# A minibinder against a Campylobacterales thioesterase domain

The target was a thioesterase domain-containing protein from Campylobacterales. Its site combined a strand, the loop just after it and a neighboring helical surface. All binding outcomes here are predictions drawn from modeled target–binder complexes, and nothing was measured.

Target sequence: MQIRVYYEDTDAGGVVYHANYLKFCERARSEILYAKGETLSIEGAQFVVKSLQANYHASAKLGDILDITTRVVAVNGASVDFEQNVYRQNTLLFILNVRVVLVNQQGRIVRISERIAQIFT

Starting binder, 67 residues: GRVAVFSAQLRKDGSMTVTLDIYDEDEPEALEEYLERLKEIRENNDPEIVERAEKFAKEFAEAVLKN

Structure prediction before any mutation:
Amino acid sequence: MQIRVYYEDTDAGGVVYHANYLKFCERARSEILYAKGETLSIEGAQFVVKSLQANYHASAKLGDILDITTRVVAVNGASVDFEQNVYRQNTLLFILNVRVVLVNQQGRIVRISERIAQIFT
Amino acid sequence: GRVAVFSAQLRKDGSMTVTLDIYDEDEPEALEEYLERLKEIRENNDPEIVERAEKFAKEFAEAVLKN
Repeated sequence: MQIRVYYEDTDAGGVVYHANYLKFCERARSEILYAKGETLSIEGAQFVVKSLQANYHASAKLGDILDITTRVVAVNGASVDFEQNVYRQNTLLFILNVRVVLVNQQGRIVRISERIAQIFT
Repeated sequence: GRVAVFSAQLRKDGSMTVTLDIYDEDEPEALEEYLERLKEIRENNDPEIVERAEKFAKEFAEAVLKN
């Protein structure tokens, strides 16, 4: 997934807010579902973040074009693990390792069906 | 609700690692982990690092919990 950095993404100095890398990565994960004809509500449930590790190596700035890559590391009974990288050209800026869990409308973690698991394989 | 437990490590080369774990507010380990992280951050006697970490944690938690 490719994006451009706009003013809304940056501080007064034109540098991307640290938390906005998470927003970019979340959009990239959401695009996996949309590409399969799904919405973000799937079988009456939605994915939410359970845990993450974010590694910040270098900053992006206003006007940069960023490439977000997304790799499925594992699909477990109720969770999906991703590795996501943010590049400016060939420079790695940010790495996200994130675990998401499927949660129903009552806020309970539910198992990932075979159909949903195949979306990520 | 949900509670975010956060840690950050700033390196000499300017790189930074952040970990975040999300718990239900009613989970006993969530409260203990949160209090331990607050104590660890504040026991670092550099107020500038504490302020930066707290600002980052707030922005970070808001971004994660919004999704």

The target's strand ran from V48 to Y56 and led into H57, while H18, A19, L22 and E26 made up the helical surface. The starting binder laid its second strand alongside, pairing backbones with target K50, L52, A54 and Y56. From the binder's second helix, F56 rested on target H18 and Y56, F60 on L22 and L52, and V64 on V49. Each mutant was compared with the baseline, the best design up to that point.

## The second helix and the paired strand

Relative to the starting design, F56I with F60A made the predicted interaction stronger. Binder F56 had covered target H18 and Y56, whereas isoleucine kept only H18. Alanine at 60 gave up the ring's packing on target L22 and L52 and just grazed A19 and L22, while binder I22 gained contact with target V49. Smaller side chains may have let the helix sit more comfortably, though neither change was tested alone. Both were carried forward.

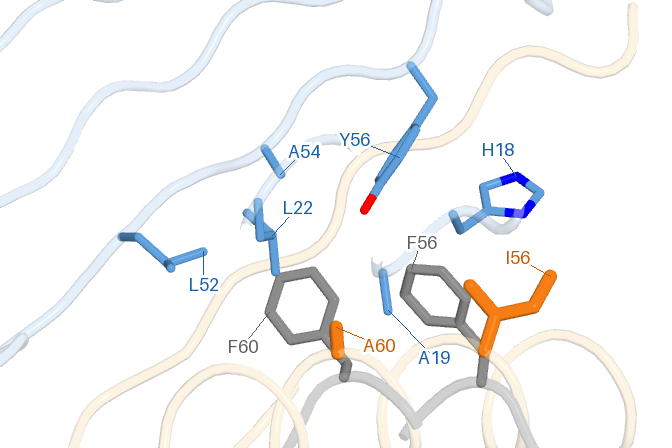
Binder F56I and F60A near target H18, A19, L22, L52, A54 and Y56, with old side chains in gray, new ones in orange and target residues in blue. Here and below, any dashes link polar atoms that lie close in one sampled model; the text counts only contacts that most of the models share.

Given S15T, I22V and Y23F, the next mutant was expected to surpass the baseline in binding. Binder S15 had only brushed target Y56 and H57, but threonine packed against N55 and H57 and hydrogen-bonded to H57. Valine at 22 preserved the backbone bonding and packing with target K50 while losing V49, and position 23 made no lasting contact in either form. The threonine, with a methyl beside its hydroxyl, offered the most visible explanation, but its share was not isolated. This mutant became the baseline.

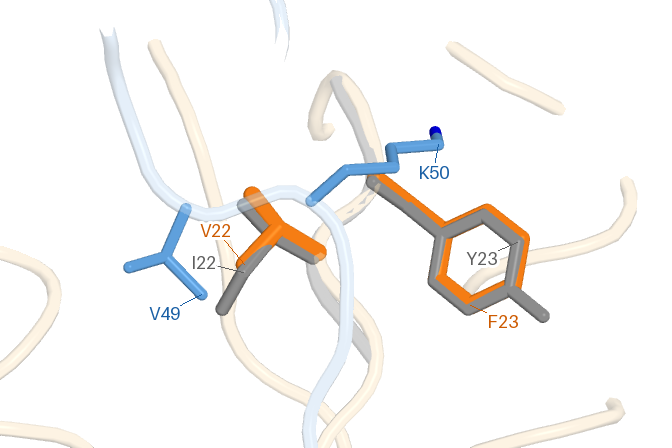
Binder I22V and Y23F, with target V49 and K50.

Following T15E, L20Q and I56V, the binder was predicted to bind far more weakly. No reliable pose emerged. The original residues had engaged target N55 and H57, L52, and H18, respectively. A polar glutamine facing L52 was a plausible liability, although any of the changes could have contributed.

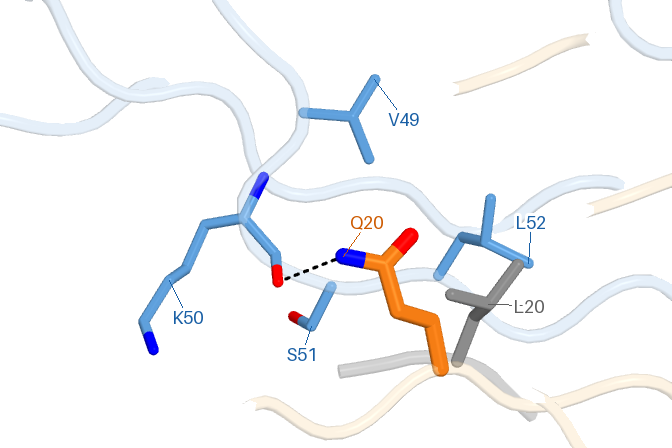
Binder L20Q beside target V49, K50, S51 and L52.

The I56L mutant would presumably bind much more weakly than the baseline. Leucine retained target H18 and added Y56, and binder T17 gained packing on target N55, so lost contacts did not explain the result. Leucine and isoleucine differ only in where they branch, which suggested that exact shape mattered here.

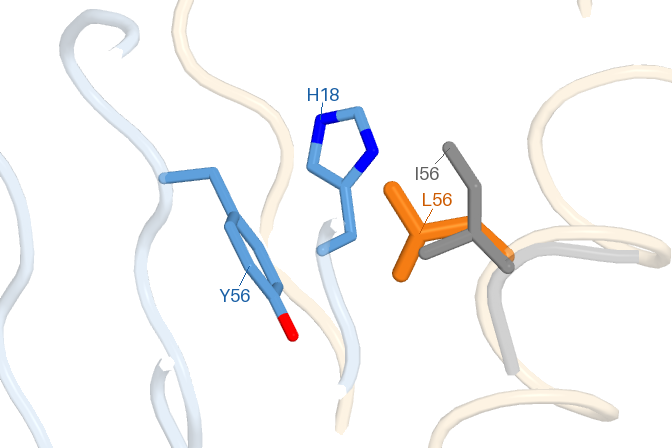
Binder I56L with target H18 and Y56.

Binding was next assessed for R11E, V18L and I56F, and was computed to be far weaker. Binder position 11 lost its faint touch on target N55. Leucine at 18 stayed paired with target A54 but shifted its packing from Y56 to L52 and A54. The restored phenylalanine lay on target H18 and Y56, with a backbone hydrogen bond to H18. Binder K66 gained a salt bridge to target E26, but T15 lost its N55 packing and H57 bond, and T19 left Q53. The larger side chains may have unsettled the strand.

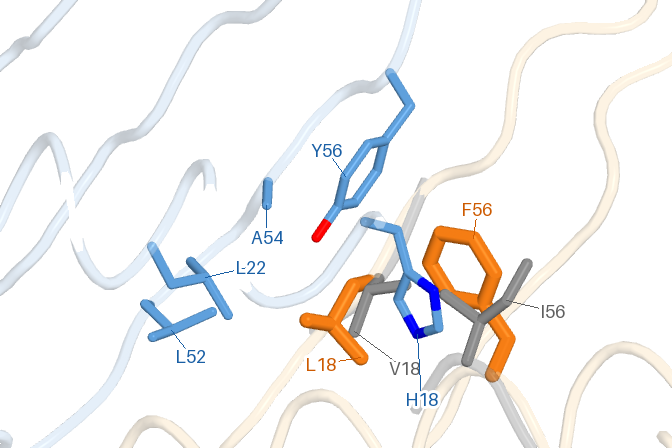
Binder V18L and I56F among target H18, L22, L52, A54 and Y56.

Relative to the baseline, R2Q, V22I and V64T weakened the predicted interaction sharply. Binder position 2 lost its marginal contact with target V48 and V49, while 22 still held K50 and 64 still met V49. Binder T17 and I56 added packing on target N55 and Y56, respectively. The contacts gave no clear cause, though threonine put a hydroxyl against the nonpolar V49.

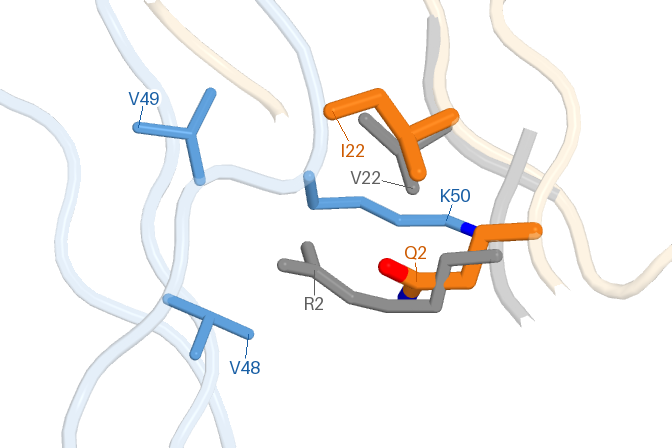
Binder V22I and R2Q near target V48, V49 and K50.

With I56N alone, the mutant was expected to fall far short of the baseline in binding. The model could not place it with confidence. Isoleucine had offered a hydrocarbon surface to the ring of target H18, and a polar amide was probably a poor substitute.

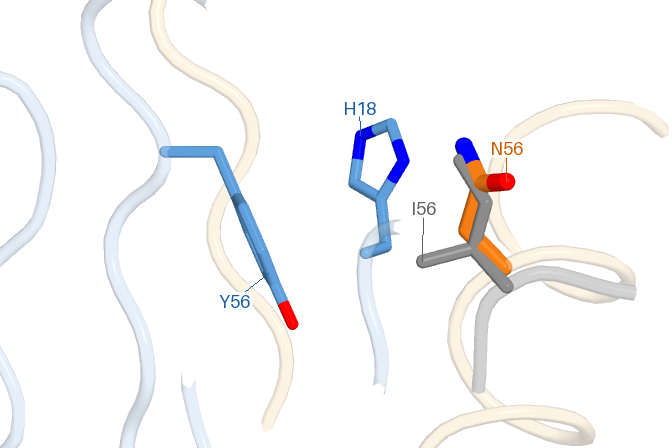
Binder I56N beside target H18 and Y56.

After V64A, modeled binding was much weaker. Alanine still reached target V49, and binder M16 gained H18, but binder T15 lost its packing on target N55. Together with the threonine mutant, this suggested that position 64 needed both the bulk and the nonpolar character of valine.

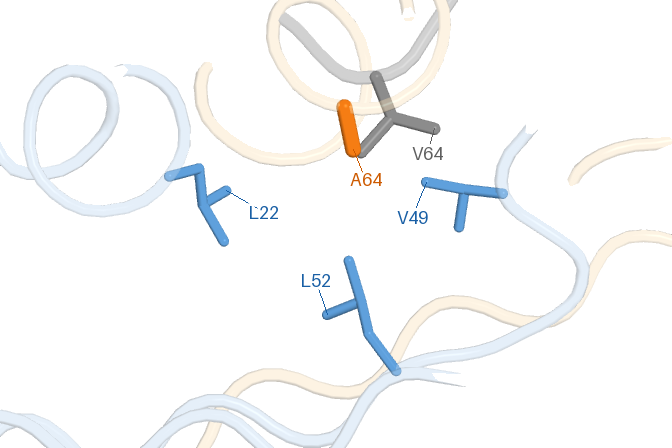
Binder V64A with target L22, V49 and L52.

## Along the strand pair and its flanks

The mutant carrying R11L, M16F and L20M would presumably bind far less well than the baseline. Binder F16 and M20 reproduced their predecessors' backbone bonds and packing with target Y56 and L52, respectively. Only the light contact between binder position 11 and target N55 disappeared, which left the size of the drop unexplained.

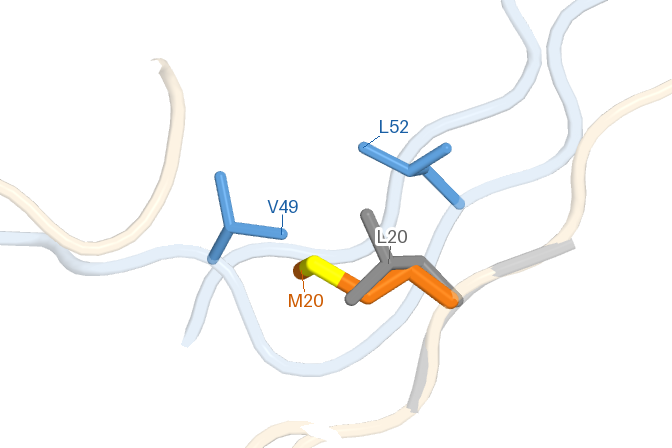
Binder L20M near target V49 and L52.

For L20N, binding was computed to be far below the baseline's. Leucine had paired with target L52 and packed on its side chain, whereas asparagine yielded no dependable complex. As with the earlier glutamine, an amide would pay to shed water against L52, whose side chain offers no hydrogen bond in return.

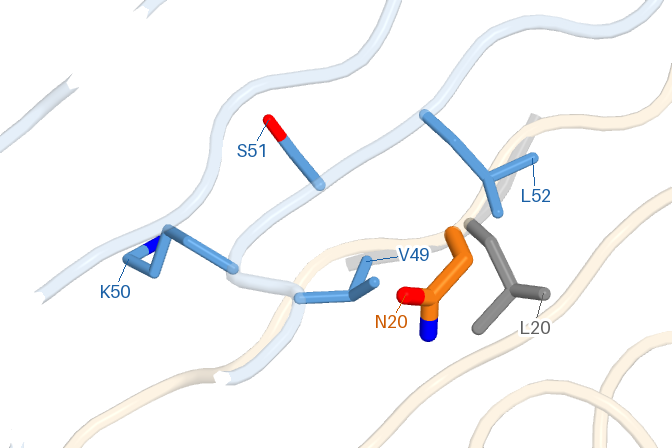
Binder L20N alongside target V49, K50, S51 and L52.

R11T on its own made the predicted interaction much weaker. Arginine had only skimmed target N55, threonine made no steady contact, and binder I56 picked up target Y56. These small shifts hardly accounted for the loss. Arginine may have contributed through its charge or through the binder's own fold.

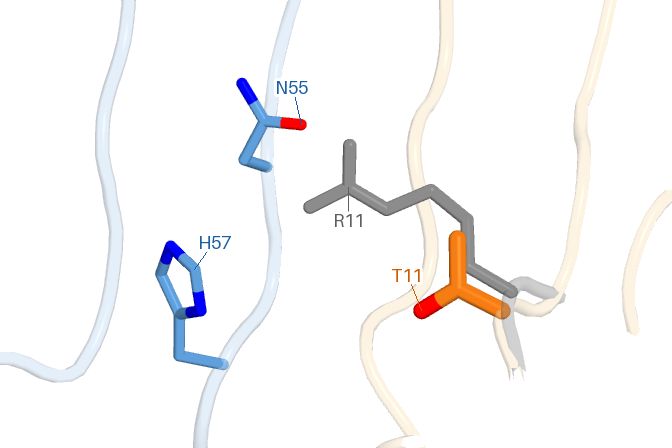
Binder R11T near target N55 and H57.

Given M16Y and V18E, the mutant was expected to trail the baseline in binding by a wide margin. No trustworthy pose was found. Both original binder residues had packed on target Y56 while pairing with the target strand. Burying a glutamate there was probably costly, although the tyrosine's effect could not be separated.

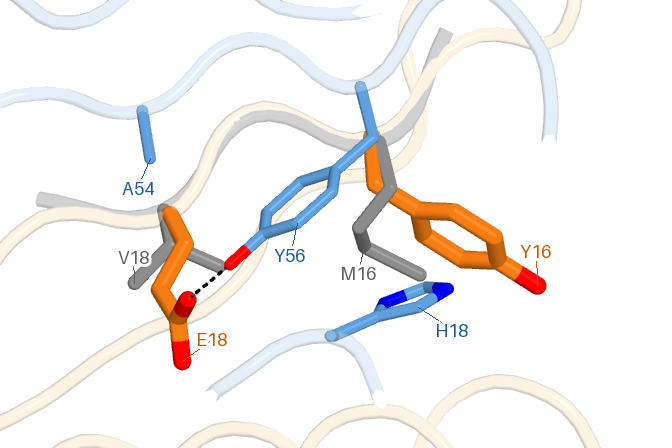
Binder V18E and M16Y with target H18, A54 and Y56.

Following R2E, R11L and D21K, the binder was predicted to bind more weakly. The arginines' faint contacts with target V48, V49 and N55 vanished, and lysine at 21 skimmed target K50 and S51 as aspartate had. Binder M16 gained target H18 and V64 gained L22 and L52, while binder T15 and T19 lost packing on N55 and Q53. Placing a positive charge near target K50 may have hurt, but was not tested alone.

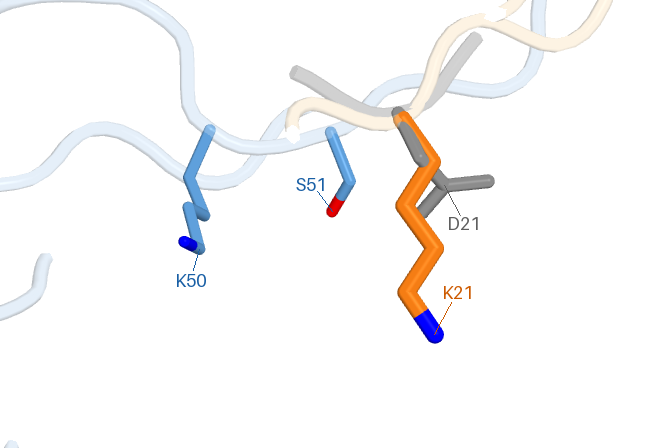
Binder D21K beside target K50 and S51.

The L20I mutant would presumably bind far more strongly than the baseline. Isoleucine made the same backbone bonding and packing with target L52 as leucine, so the contacts did not reveal why. Its branch close to the backbone favors strand geometry, and it may have steadied the pairing while staying nonpolar. Leucine, methionine, glutamine and asparagine all lack that branch. L20I was carried forward.

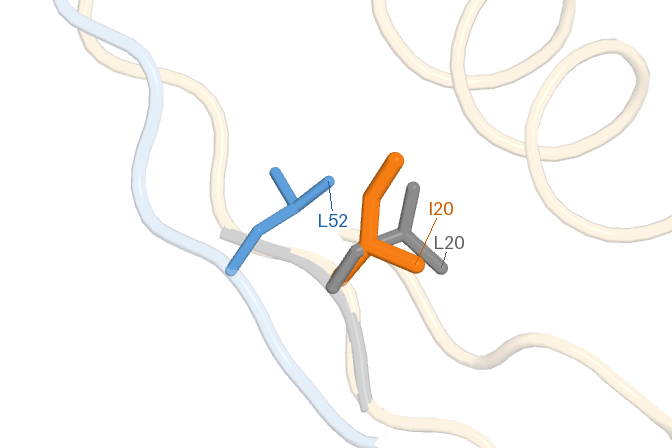
Binder L20I against target L52.

## The first helix and the strand's middle

For L38M, computed binding fell far below the new baseline. Neither residue, in the binder's first helix, made steady contact with the target. The interface offered no explanation, and an effect on the binder's internal packing was only a possibility.

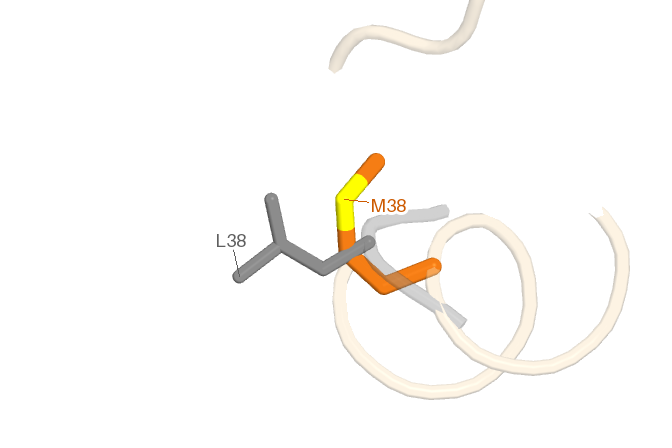
Binder L38M, with no target residue close enough to be drawn.

Relative to the baseline, V18L, V22A and A63L made the predicted interaction far weaker. Binder L18 kept the contacts with target A54 and Y56, while A22 kept its backbone bonds to K50 but lost the packing. Position 63 went from grazing target A19 to packing on A19 and K23, and binder R2 gained V48 packing and a bond to the V49 backbone. Binder T15, however, lost its N55 packing and H57 bond, as in the earlier mutant containing V18L. Replacing strand-favoring valines may have outweighed the added contacts.

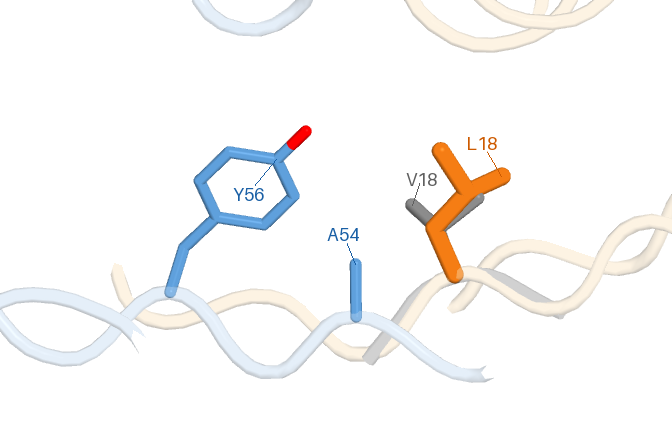
Binder V18L with target A54 and Y56.

With R2D, V18A and R52Q, binding was expected to fall well short of the baseline. The mutant had no convincing pose. Binder R2 had lightly touched target V48 and V49, and binder R52 had brushed target H18. Binder V18 had paired with target A54 and packed on Y56, making its truncation a likely but unproven cause.

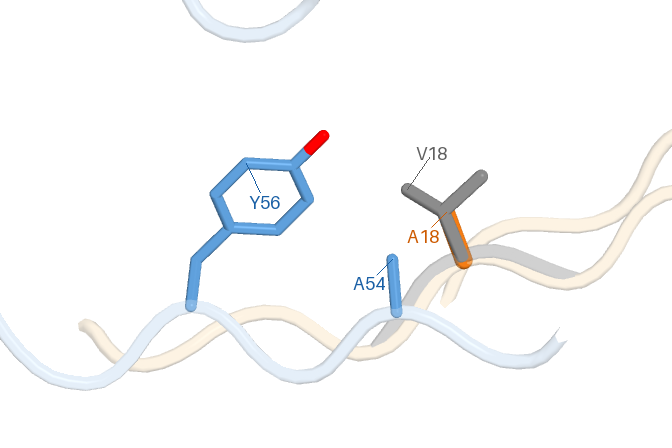
Binder V18A near target A54 and Y56.

## The whole interface

The best design combined S15T, L20I, I22V, Y23F, F56I and F60A. It was predicted to bind far better than the start, with a confidently modeled interface.

Final binder: GRVAVFSAQLRKDGTMTVTIDVFDEDEPEALEEYLERLKEIRENNDPEIVERAEKIAKEAAEAVLKN

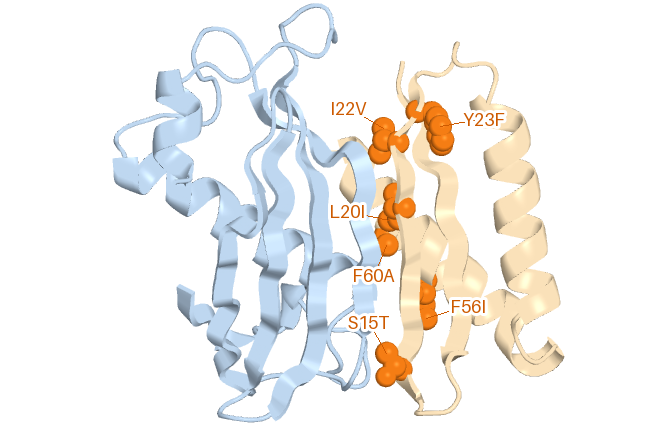
The final complex, with the target in pale blue, the binder in pale orange and side chains that differ from the start as orange spheres.

The predictions favored a binder strand paired with target K50, L52, A54 and Y56 through nonpolar residues: V22, I20, V18 and M16, in that order. Isoleucine at 20 had the clearest individual support. Threonines completed the strand, with binder T15 engaging target N55 and H57, T17 bonding to N55, and T17 and T19 packing on Q53.

On the second helix, the predictions favored isoleucine at 56 against target H18 and valine at 64 against V49, with alanine at 60 supported only alongside F56I. They also favored keeping binder R11 and L38 despite their scant or absent contact. The changes to avoid were polar side chains at binder 20 and 56, leucine at 56, alanine at 64 and, on evidence from combined changes only, any of the tested replacements for V18. Extra contacts often accompanied weaker predicted binding, so this site appeared to reward well-fitted, branched side chains more than added bulk.